# Reshaping a minibinder against flagellar FliJ

The target was the flagellar FliJ protein from Methylococcaceae.

Target sequence: MTLRSKRLAVISNLKAIQEKNALEVLGLSQRKLNDIQTQIDSLKNYRQDYHNKLLQLGSEGNDVAKIQEFRSFMDKLDKAIAGQEQVKRTLEKEVAQRKQEWELKYQNSRSIEKIHSGALKTEQKQAEKREQNQQDESAARIGRNTNFGTNGA

Starting binder: MDEDDDDLSDIERELREAFQRMLRALRQQLRLLAEIAGDGSASPEAIRRNMQVVQELIEELRPRL

Predicted structure:
């Protein structure tokens, strides 16, 4: 009765905390993914700016050896960006996993709260039924005293 | 008649400034990779490889143009 609904309330609160913690872990993983994407975009922008300046330098008849050194650097920068894209793909998988974990905790929390709410509703109906039966017994006792002392159903 | 020399000096200055911005961005990238490695969130080998590439690139940017 009230013990069952109290136990379910404790369990429901624990499941809600577990869902909240899973949501926080998901949020942290999403922040890491956002941070690496911002950094990739920044590197690509700097790469483009650098490429444009290299083209301008070459069109003005500068030292060929210097221009080739800059192109070698551009190749290495492209490798660094590709490596960041690989790390980003790994973080995307982590976010998907954390989202799945949060969804399971959310479903579990919702299921327990439904059971808890149902237990409270059942206990309320049982308490109302007992109160109504007490009123009916009192009325039947009064009627028995006025109707020859015999109980009529 | 120094306009061509002034234009080339401006381009070299702009290229050096672009290097400085790139160097700062690469150092930020290295710090981010170290954070991710510390969390154990991604493949340690992929992170280590990319950190090495970034470190080598930072060392190449330090020389003069």
């Amino acid at each position: 009765m009230t013990l069952r609904s109290k136990r379910l309330a404790v369990i429901s609160n624990l499941k809600a905390i577990q869902e909240k913690n899973a949501l926080e872990v998901l949020g942290l993983s999403q922040r890491k993914l956002n941070d690496i994407q911002t950094q990739i975009d920044s590197l690509k922008n700097y790469r483009q700016d650098y490429h444009n300046k290299l083209l301008q330098l070459g069109s003005e008849g500068n030292d060929v050896a210097k221009i080739q050194e800059f192109r070698s650097f551009m190749d290495k920068l492209d490798k660094a960006i590709a490596g960041q894209e690989q790390v980003k793909r790994t973080l995307e998988k982590e976010v998907a996993q954390r989202k799945q974990e949060w969804e399971l905790k959310y479903q579990n929390s919702r299921s327990i709260e439904k059971i808890h709410s149902g237990a409270l509703k059942t206990e309320q109906k049982q308490a109302e039924k007992r109160e109504q039966n007490q009123q009916d017994e009192s009325a039947a006792r009064i009627g028995r005293n006025t109707n020859f002392g015999t109980n009529g159903a | 008649m120094d306009e061509d020399d002034d234009d080339l000096s401006d381009i070299e200055r702009e290229l050096r400034e672009a290097f400085q911005r790139m160097l700062r961005a690469l150092r930020q990238q290295l710090r981010l990779l170290a954070e991710i490695a510390g969390d154990g969130s991604a493949s340690p080998e992929a992170i280590r490889r990319n950190m090495q590439v970034v470190q080598e690139l930072i060392e190449e940017l330090r020389p003069r143009l």

Every structure and outcome here is a computed prediction, and none was measured in a laboratory.

## 1. Leu26 to Arg and Asn50 to Gln

The first step changed both binder helices. Leu26, in helix 1, grazed target Leu43, while Asn50, in helix 2, lay against target Gly83 and hydrogen-bonded to target Gln84.

With both substitutions in place, the binder was predicted to bind far more loosely, so the starting design remained the current lead. No reliable arrangement of the complex emerged. A charged arginine beside a hydrophobic leucine was a plausible cause, though this step could not separate the two changes.

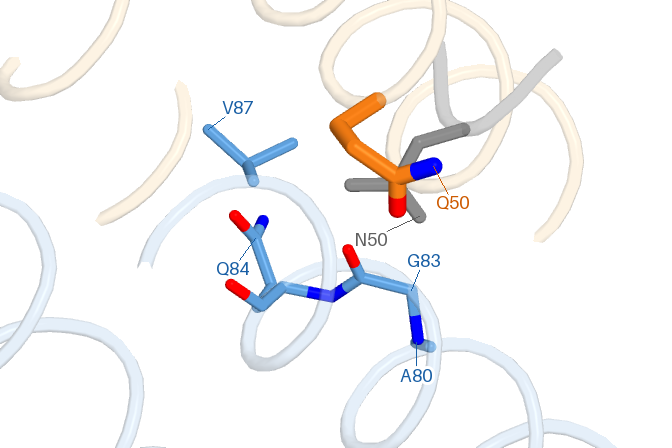
Asn50 to Gln near target Ala80, Gly83, Gln84 and Val87, with the old side chain gray, the new one orange and target residues blue. Dashes in these pictures mark polar contacts in a single prediction; some don't hold up in repeat predictions, and the text doesn't count them.

## 2. Glu12 to Asp and Glu60 to Asp

Two binder glutamates were shortened. Glu12, in helix 1, had no stable contact, and Glu60, in helix 2, packed against target Lys76 in a salt bridge.

The mutant was expected to bind about as avidly as the current lead and was set aside. Asp60 kept the bridge and Asp12 formed one with target Lys66, while binder Asp39 lost its bridge to target Lys32. These exposed charge pairs may have roughly offset each other.

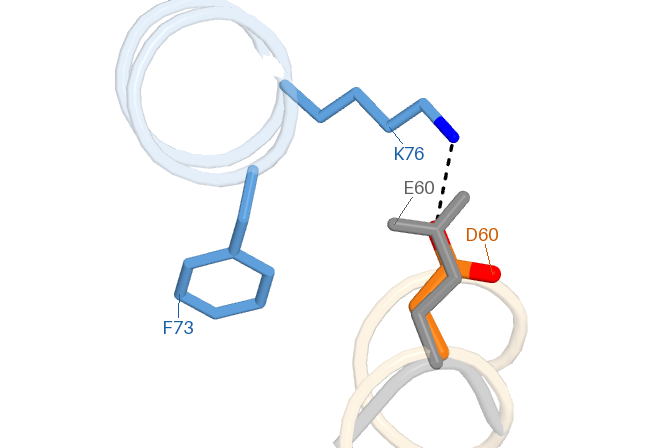
Glu60 to Asp beside target Phe73 and Lys76.

## 3. Gln28 to Thr and Leu32 to Ser

In binder helix 1, Gln28 brushed target Gln39, and Leu32 rested on target Asp35 and Ile36.

Carrying these substitutions, the binder was predicted to bind less readily, and both were dropped. Thr28 made no lasting contact, and Ser32 only skimmed target Asp35 and Gln39. The small, polar serine probably could not replace leucine's hydrophobic packing, and both new residues are also poorer helix formers.

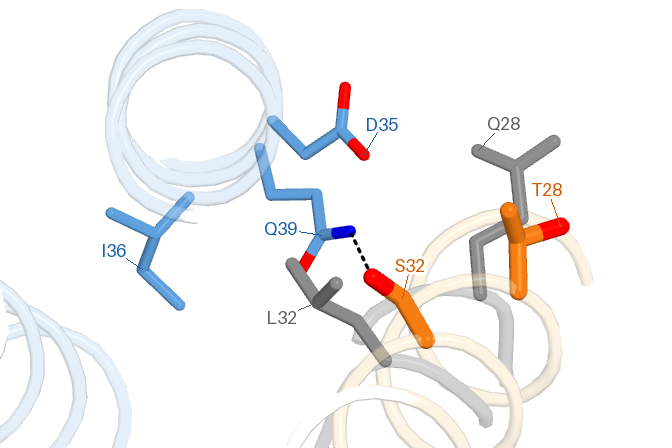
Leu32 to Ser and Gln28 to Thr, with target Asp35, Ile36 and Gln39.

## 4. Arg21 to Lys and Val53 to Ile

Binder Arg21, in helix 1, lay on target Tyr46 and paired with Asp49, close to the like charge of target Lys53. Binder Val53, in helix 2, touched target Lys79 and Ala80.

These substitutions left predicted affinity about unchanged and were not kept. Lys21 still lay on Tyr46, with neither the salt bridge nor the repulsion, and Ile53 retained Ala80. Losing an attraction and a repulsion together may have evened out.

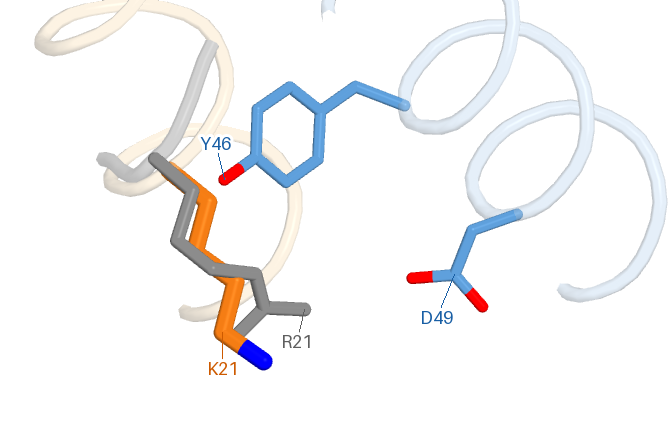
Arg21 to Lys beside target Tyr46 and Asp49.

## 5. Leu33 to Ala and Glu60 to Ala

Binder Leu33, in helix 1, packed against target Gln84 and Val87, while binder Glu60 bridged to target Lys76.

Once both were trimmed, the binder was predicted to bind much as before, and the current lead stayed. Neither alanine held a contact, and the binder shifted. Its Leu15 and Phe19 left target Phe70, while its Asp7 and Leu8 reached target Lys53 and Tyr50, respectively. The new arrangement may have masked the losses.

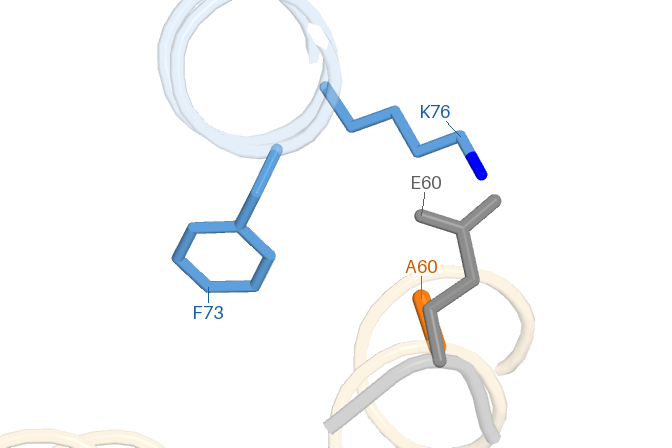
Glu60 to Ala near target Phe73 and Lys76.

## 6. Glu12 to Tyr and Glu60 to Gly

Binder Glu12, which had no steady partner, became aromatic, and binder Glu60, the partner of target Lys76, lost its side chain.

This mutant was expected to bind about as avidly as the current lead and went no further. Tyr12 settled on target Leu57, and Gly60 had no stable contact. Together with step 5, this suggested that the Lys76 bridge was dispensable, at least when other contacts formed.

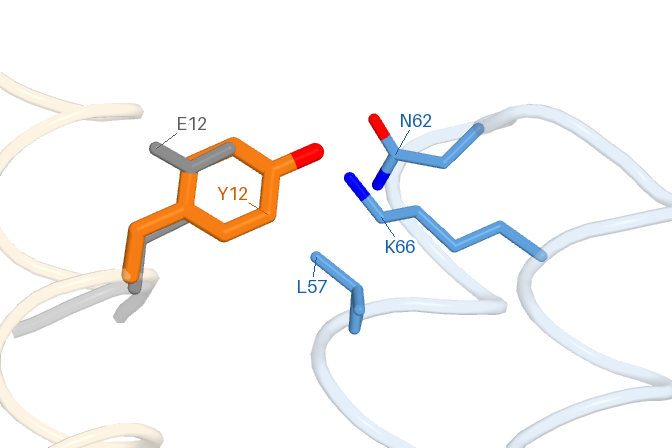
Glu12 to Tyr among target Leu57, Asn62 and Lys66.

## 7. Ala18 to Leu and Glu60 to Asp

Binder Ala18, in helix 1, touched only target Lys53. Its substitution came with a shortening of binder Glu60, opposite target Lys76.

With this pair, the binder was predicted to bind more readily, and it became the current lead. Leu18 spread across target Tyr46, Asp49 and Tyr50, binder Met22 gained target Phe73, and Asp60 kept its bridge. Asp60 had brought no gain alongside Asp12 in step 2, so leucine covering the two tyrosine rings was the likelier explanation.

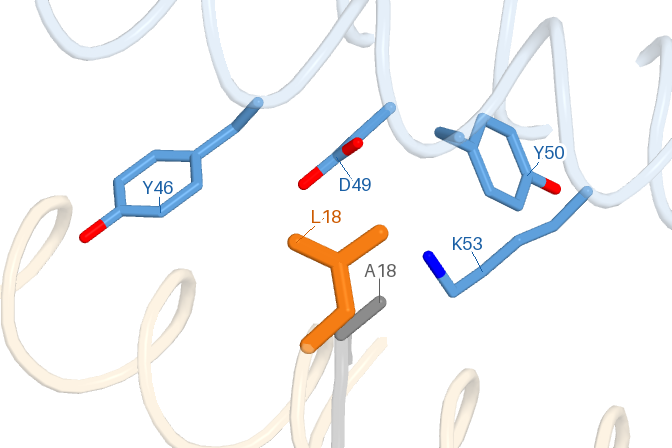
Ala18 to Leu with target Tyr46, Asp49, Tyr50 and Lys53.

## 8. Ile11 to Asp and Leu15 to Tyr

Early in binder helix 1, Ile11 packed against target Gln56 and Leu57, and Leu15 against target Tyr50, Lys53 and Phe70.

The substitutions lowered predicted affinity sharply and were discarded. Asp11 merely grazed target Lys53. Tyr15 touched target Lys53, Leu57, Lys66 and Phe70 but left Tyr50, and binder Leu18 lost target Tyr46. An acid in place of a hydrophobic contact, with a bulky ring next to it, probably disrupted packing on the tyrosines.

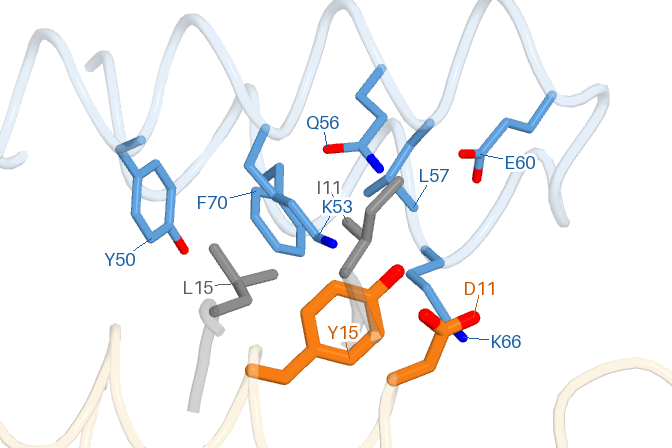
Leu15 to Tyr and Ile11 to Asp, with target Tyr50, Lys53, Gln56, Leu57, Glu60, Lys66 and Phe70.

## 9. Leu33 to Ala and Leu57 to Phe

Binder Leu33 rested on target Val87, and binder Leu57, in helix 2, nestled among target Phe73, Lys76 and Leu77.

This variant was predicted to bind far more loosely, leaving the current lead in place. Ala33 lost its contact, Phe57 missed Phe73, and binder Ala25, Ile47 and Val53 each lost packing. Since Ala33 had been tolerated in step 5, a poorly fitting ring at 57 was the stronger suspect, although that earlier binder had shifted position.

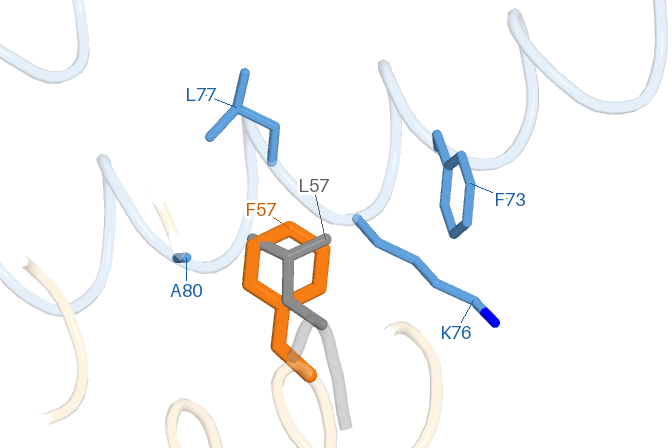
Leu57 to Phe among target Phe73, Lys76, Leu77 and Ala80.

## 10. Glu12 to Arg and Asn50 to Gln

In the current lead, binder Glu12 paired with target Lys66. Binder Asn50 hydrogen-bonded to the backbone of target Ala80 and lay against Gly83 and Gln84.

The mutant was expected to bind more avidly and became the current lead. Arg12 had no steady partner. Gln50 kept the backbone bond, hydrogen-bonded to Gln84 and reached target Val87, while binder Glu14 and Asp39 gained bridges to target Lys53 and Lys32, respectively. The longer amide may have spanned the gap better, though its effect was not isolated. Its success here pointed to Arg26 as the trouble in step 1.

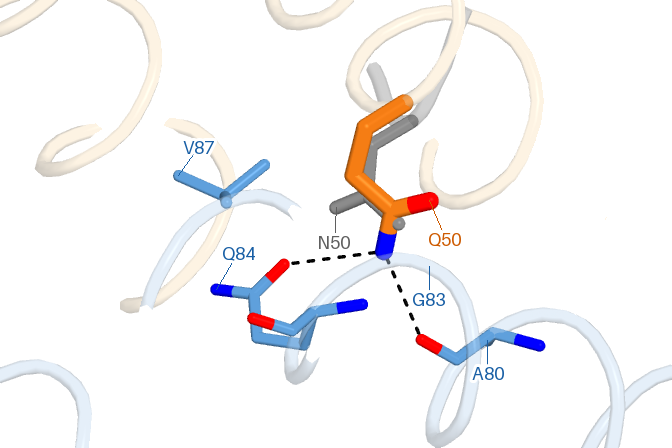
Asn50 to Gln with target Ala80, Gly83, Gln84 and Val87.

## 11. Gly38 to Ala and Ala46 to Val

Neither binder Gly38, late in helix 1, nor Ala46, early in helix 2, touched the target consistently.

Bearing both substitutions, the binder was predicted to bind about as before, and they were not retained. Ala38 remained out of contact, while Val46 met target Gln86 and Val87. This extra packing at the rim apparently added little.

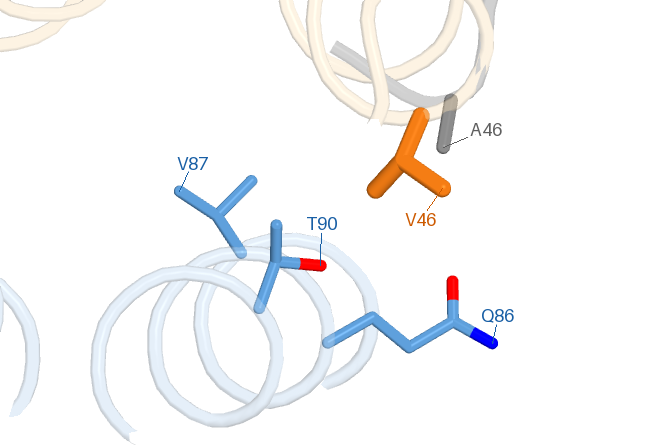
Ala46 to Val near target Gln86, Val87 and Thr90.

## 12. Leu18 to Phe and Met22 to Ile

Binder Leu18 covered target Tyr46, Asp49 and Tyr50. One turn along helix 1, Met22 touched target Tyr46, Tyr50 and Phe73.

These changes reduced predicted affinity and were dropped. Phe18 lost Tyr46 and Ile22 lost Tyr50, so neither spanned both rings. A rigid aromatic and a shorter, branched chain probably fitted this surface less closely.

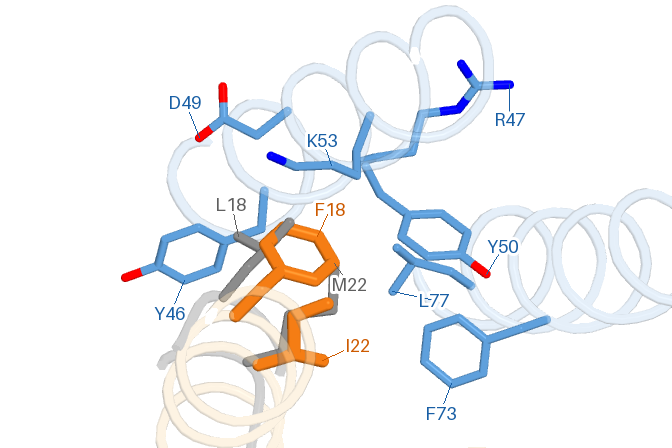
Met22 to Ile and Leu18 to Phe, with target Tyr46, Arg47, Asp49, Tyr50, Lys53, Phe73 and Leu77.

## 13. Leu18 to Gln and Ser41 to Asp

Binder Leu18 lay across target Tyr46, Asp49 and Tyr50, and Ser41, in the binder's loop, hydrogen-bonded to target Glu94.

With both replaced, the binder was predicted to bind far more loosely, and the current lead stood. Gln18 touched only target Lys53, and binder Leu15 and Met22 lost Tyr50. Asp41 bridged to target Arg98 but sat near the like charge of Glu94. Uncovered tyrosines and repulsion could both have contributed.

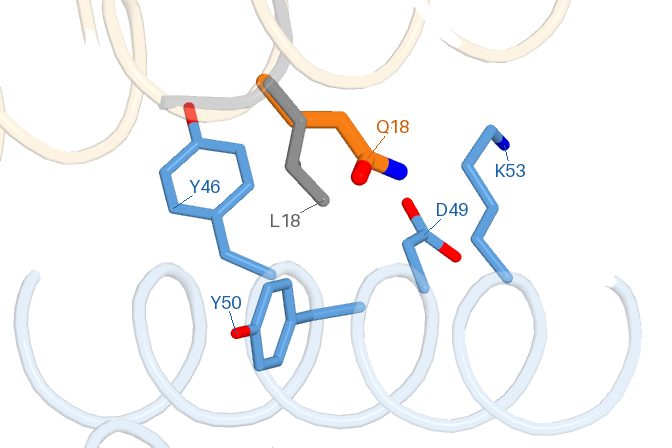
Leu18 to Gln near target Tyr46, Asp49, Tyr50 and Lys53.

## 14. Leu18 to Val and Ala25 to Leu

Along binder helix 1, Leu18 spanned target Tyr46, Asp49 and Tyr50, while Ala25 sat against Tyr46.

The mutant was expected to bind less avidly than the current lead and was set aside. Leu25 reached target Gln39, Ser42, Leu43 and Tyr46, but Val18 kept only Tyr46, and binder Met22 lost Tyr50. Valine may have been too short, or Leu25 may have wedged the helices apart.

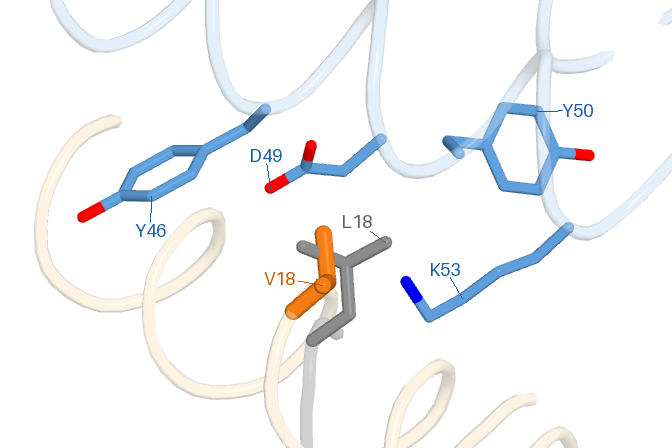
Leu18 to Val with target Tyr46, Asp49, Tyr50 and Lys53.

## 15. Leu15 to Tyr and Arg64 to Ala

Binder Leu15 touched target Tyr50 and Lys53. Binder Arg64, ending helix 2, lay on target Phe73 and formed a salt bridge with Glu69.

So substituted, the binder was predicted to bind less readily, and neither change was kept. Tyr15 touched only target Phe70, Ala64 lost contact, and binder Glu14 lost its bridge to Lys53. As in step 8, tyrosine at 15 gave up Tyr50, a likely part of the cost.

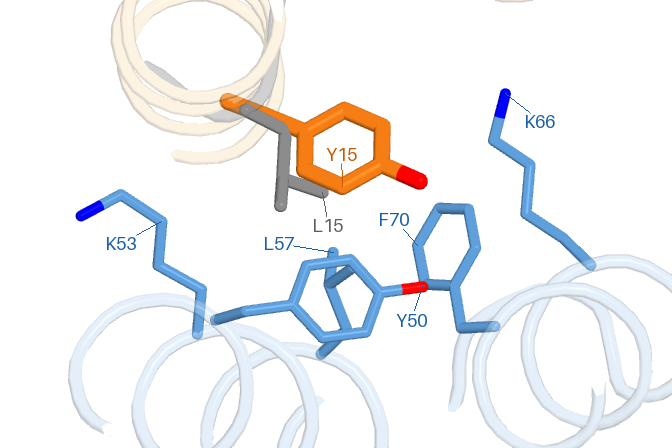
Leu15 to Tyr near target Tyr50, Lys53, Leu57, Lys66 and Phe70.

## 16. Arg21 to Ser and Leu61 to Phe

Binder Arg21 rested on target Tyr46, and binder Leu61, in helix 2, on target Phe73.

The pair lowered predicted affinity and was discarded. Ser21 still touched Tyr46, but Phe61 found no stable contact, and binder Val53 lost target Lys79. As at 57, a ring seemed to suit Phe73 less well than leucine, though the smaller serine may have shared the blame.

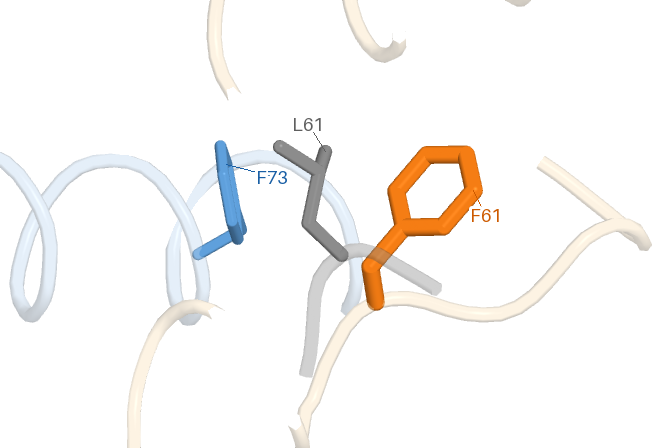
Leu61 to Phe near target Phe73.

## 17. Gln28 to Arg and Arg64 to Gln

Binder Gln28 made a backbone hydrogen bond with target Gln39, while binder Arg64 engaged target Glu69 and Phe73.

This variant was predicted to bind much as before, so the current lead remained. Arg28 preserved the bond, as a backbone contact allows, and Gln64 only brushed target Lys66, Glu69 and Phe70. The Glu69 bridge thus appeared expendable, which pointed further toward Tyr15 in step 15.

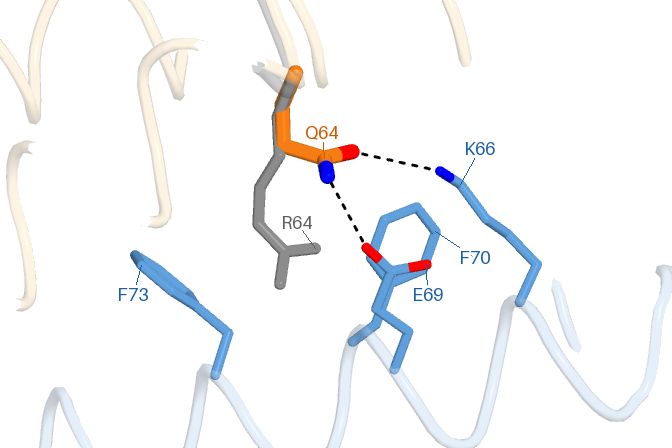
Arg64 to Gln near target Lys66, Glu69, Phe70 and Phe73.

## 18. Phe19 to Met and Gln29 to Met

In binder helix 1, Phe19 packed against target Tyr50, and Gln29 against target Gln39, Leu43 and Gln84.

The mutant was expected to bind about as avidly as the current lead and was not adopted. Each methionine kept its predecessor's partners, suggesting that reach mattered more here than a ring or an amide.

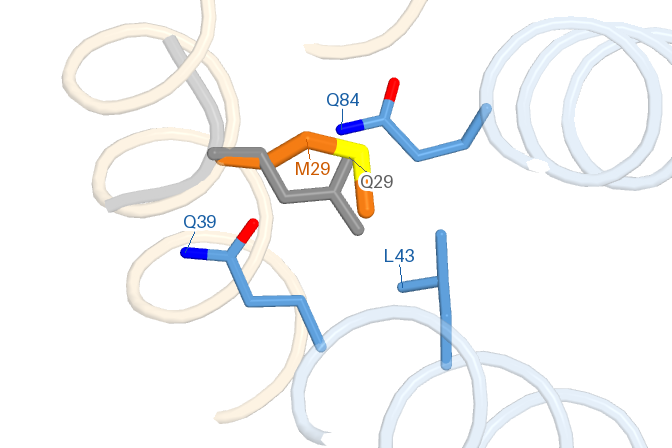
Gln29 to Met among target Gln39, Leu43 and Gln84.

## The best design and what FliJ wants

The best design came from step 10 and carried Glu12 to Arg, Ala18 to Leu, Asn50 to Gln and Glu60 to Asp. Its interface was confidently modelled, and it was predicted to bind far more tightly than the starting binder.

Final binder: MDEDDDDLSDIRRELRELFQRMLRALRQQLRLLAEIAGDGSASPEAIRRQMQVVQELIEDLRPRL

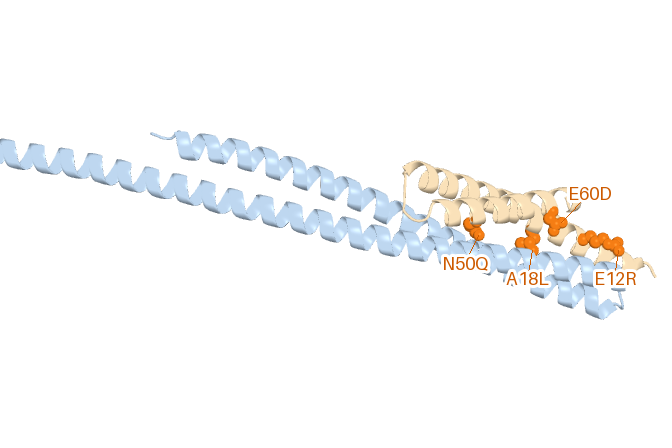
The final complex, with the target pale blue, the binder pale orange and side chains that differ from the start as orange spheres.

The predictions favored close hydrophobic cover of target Tyr46 and Tyr50, supplied by binder Leu15, Leu18 and Met22, with Phe or Met at 19. Leucine did best at 18, where Phe, Gln and Val each appeared in designs predicted to be weaker. Binder Leu57 and Leu61 suited target Phe73, while Ile11 and Leu32 covered target Leu57 and Ile36, respectively. Gln at binder position 50 offered a long amide for target Ala80 and Gln84. The salt bridges from binder positions 60 and 64 seemed to matter less.

Because substitutions came in pairs, individual effects remained inferences. Still, the predictions argued against aromatic rings at binder positions 15, 18, 57 and 61, charged or small polar residues at 11, 26 and 32, and an acid at 41 beside target Glu94. Above all, they favored flexible, medium-sized hydrophobic side chains that kept both target tyrosines covered.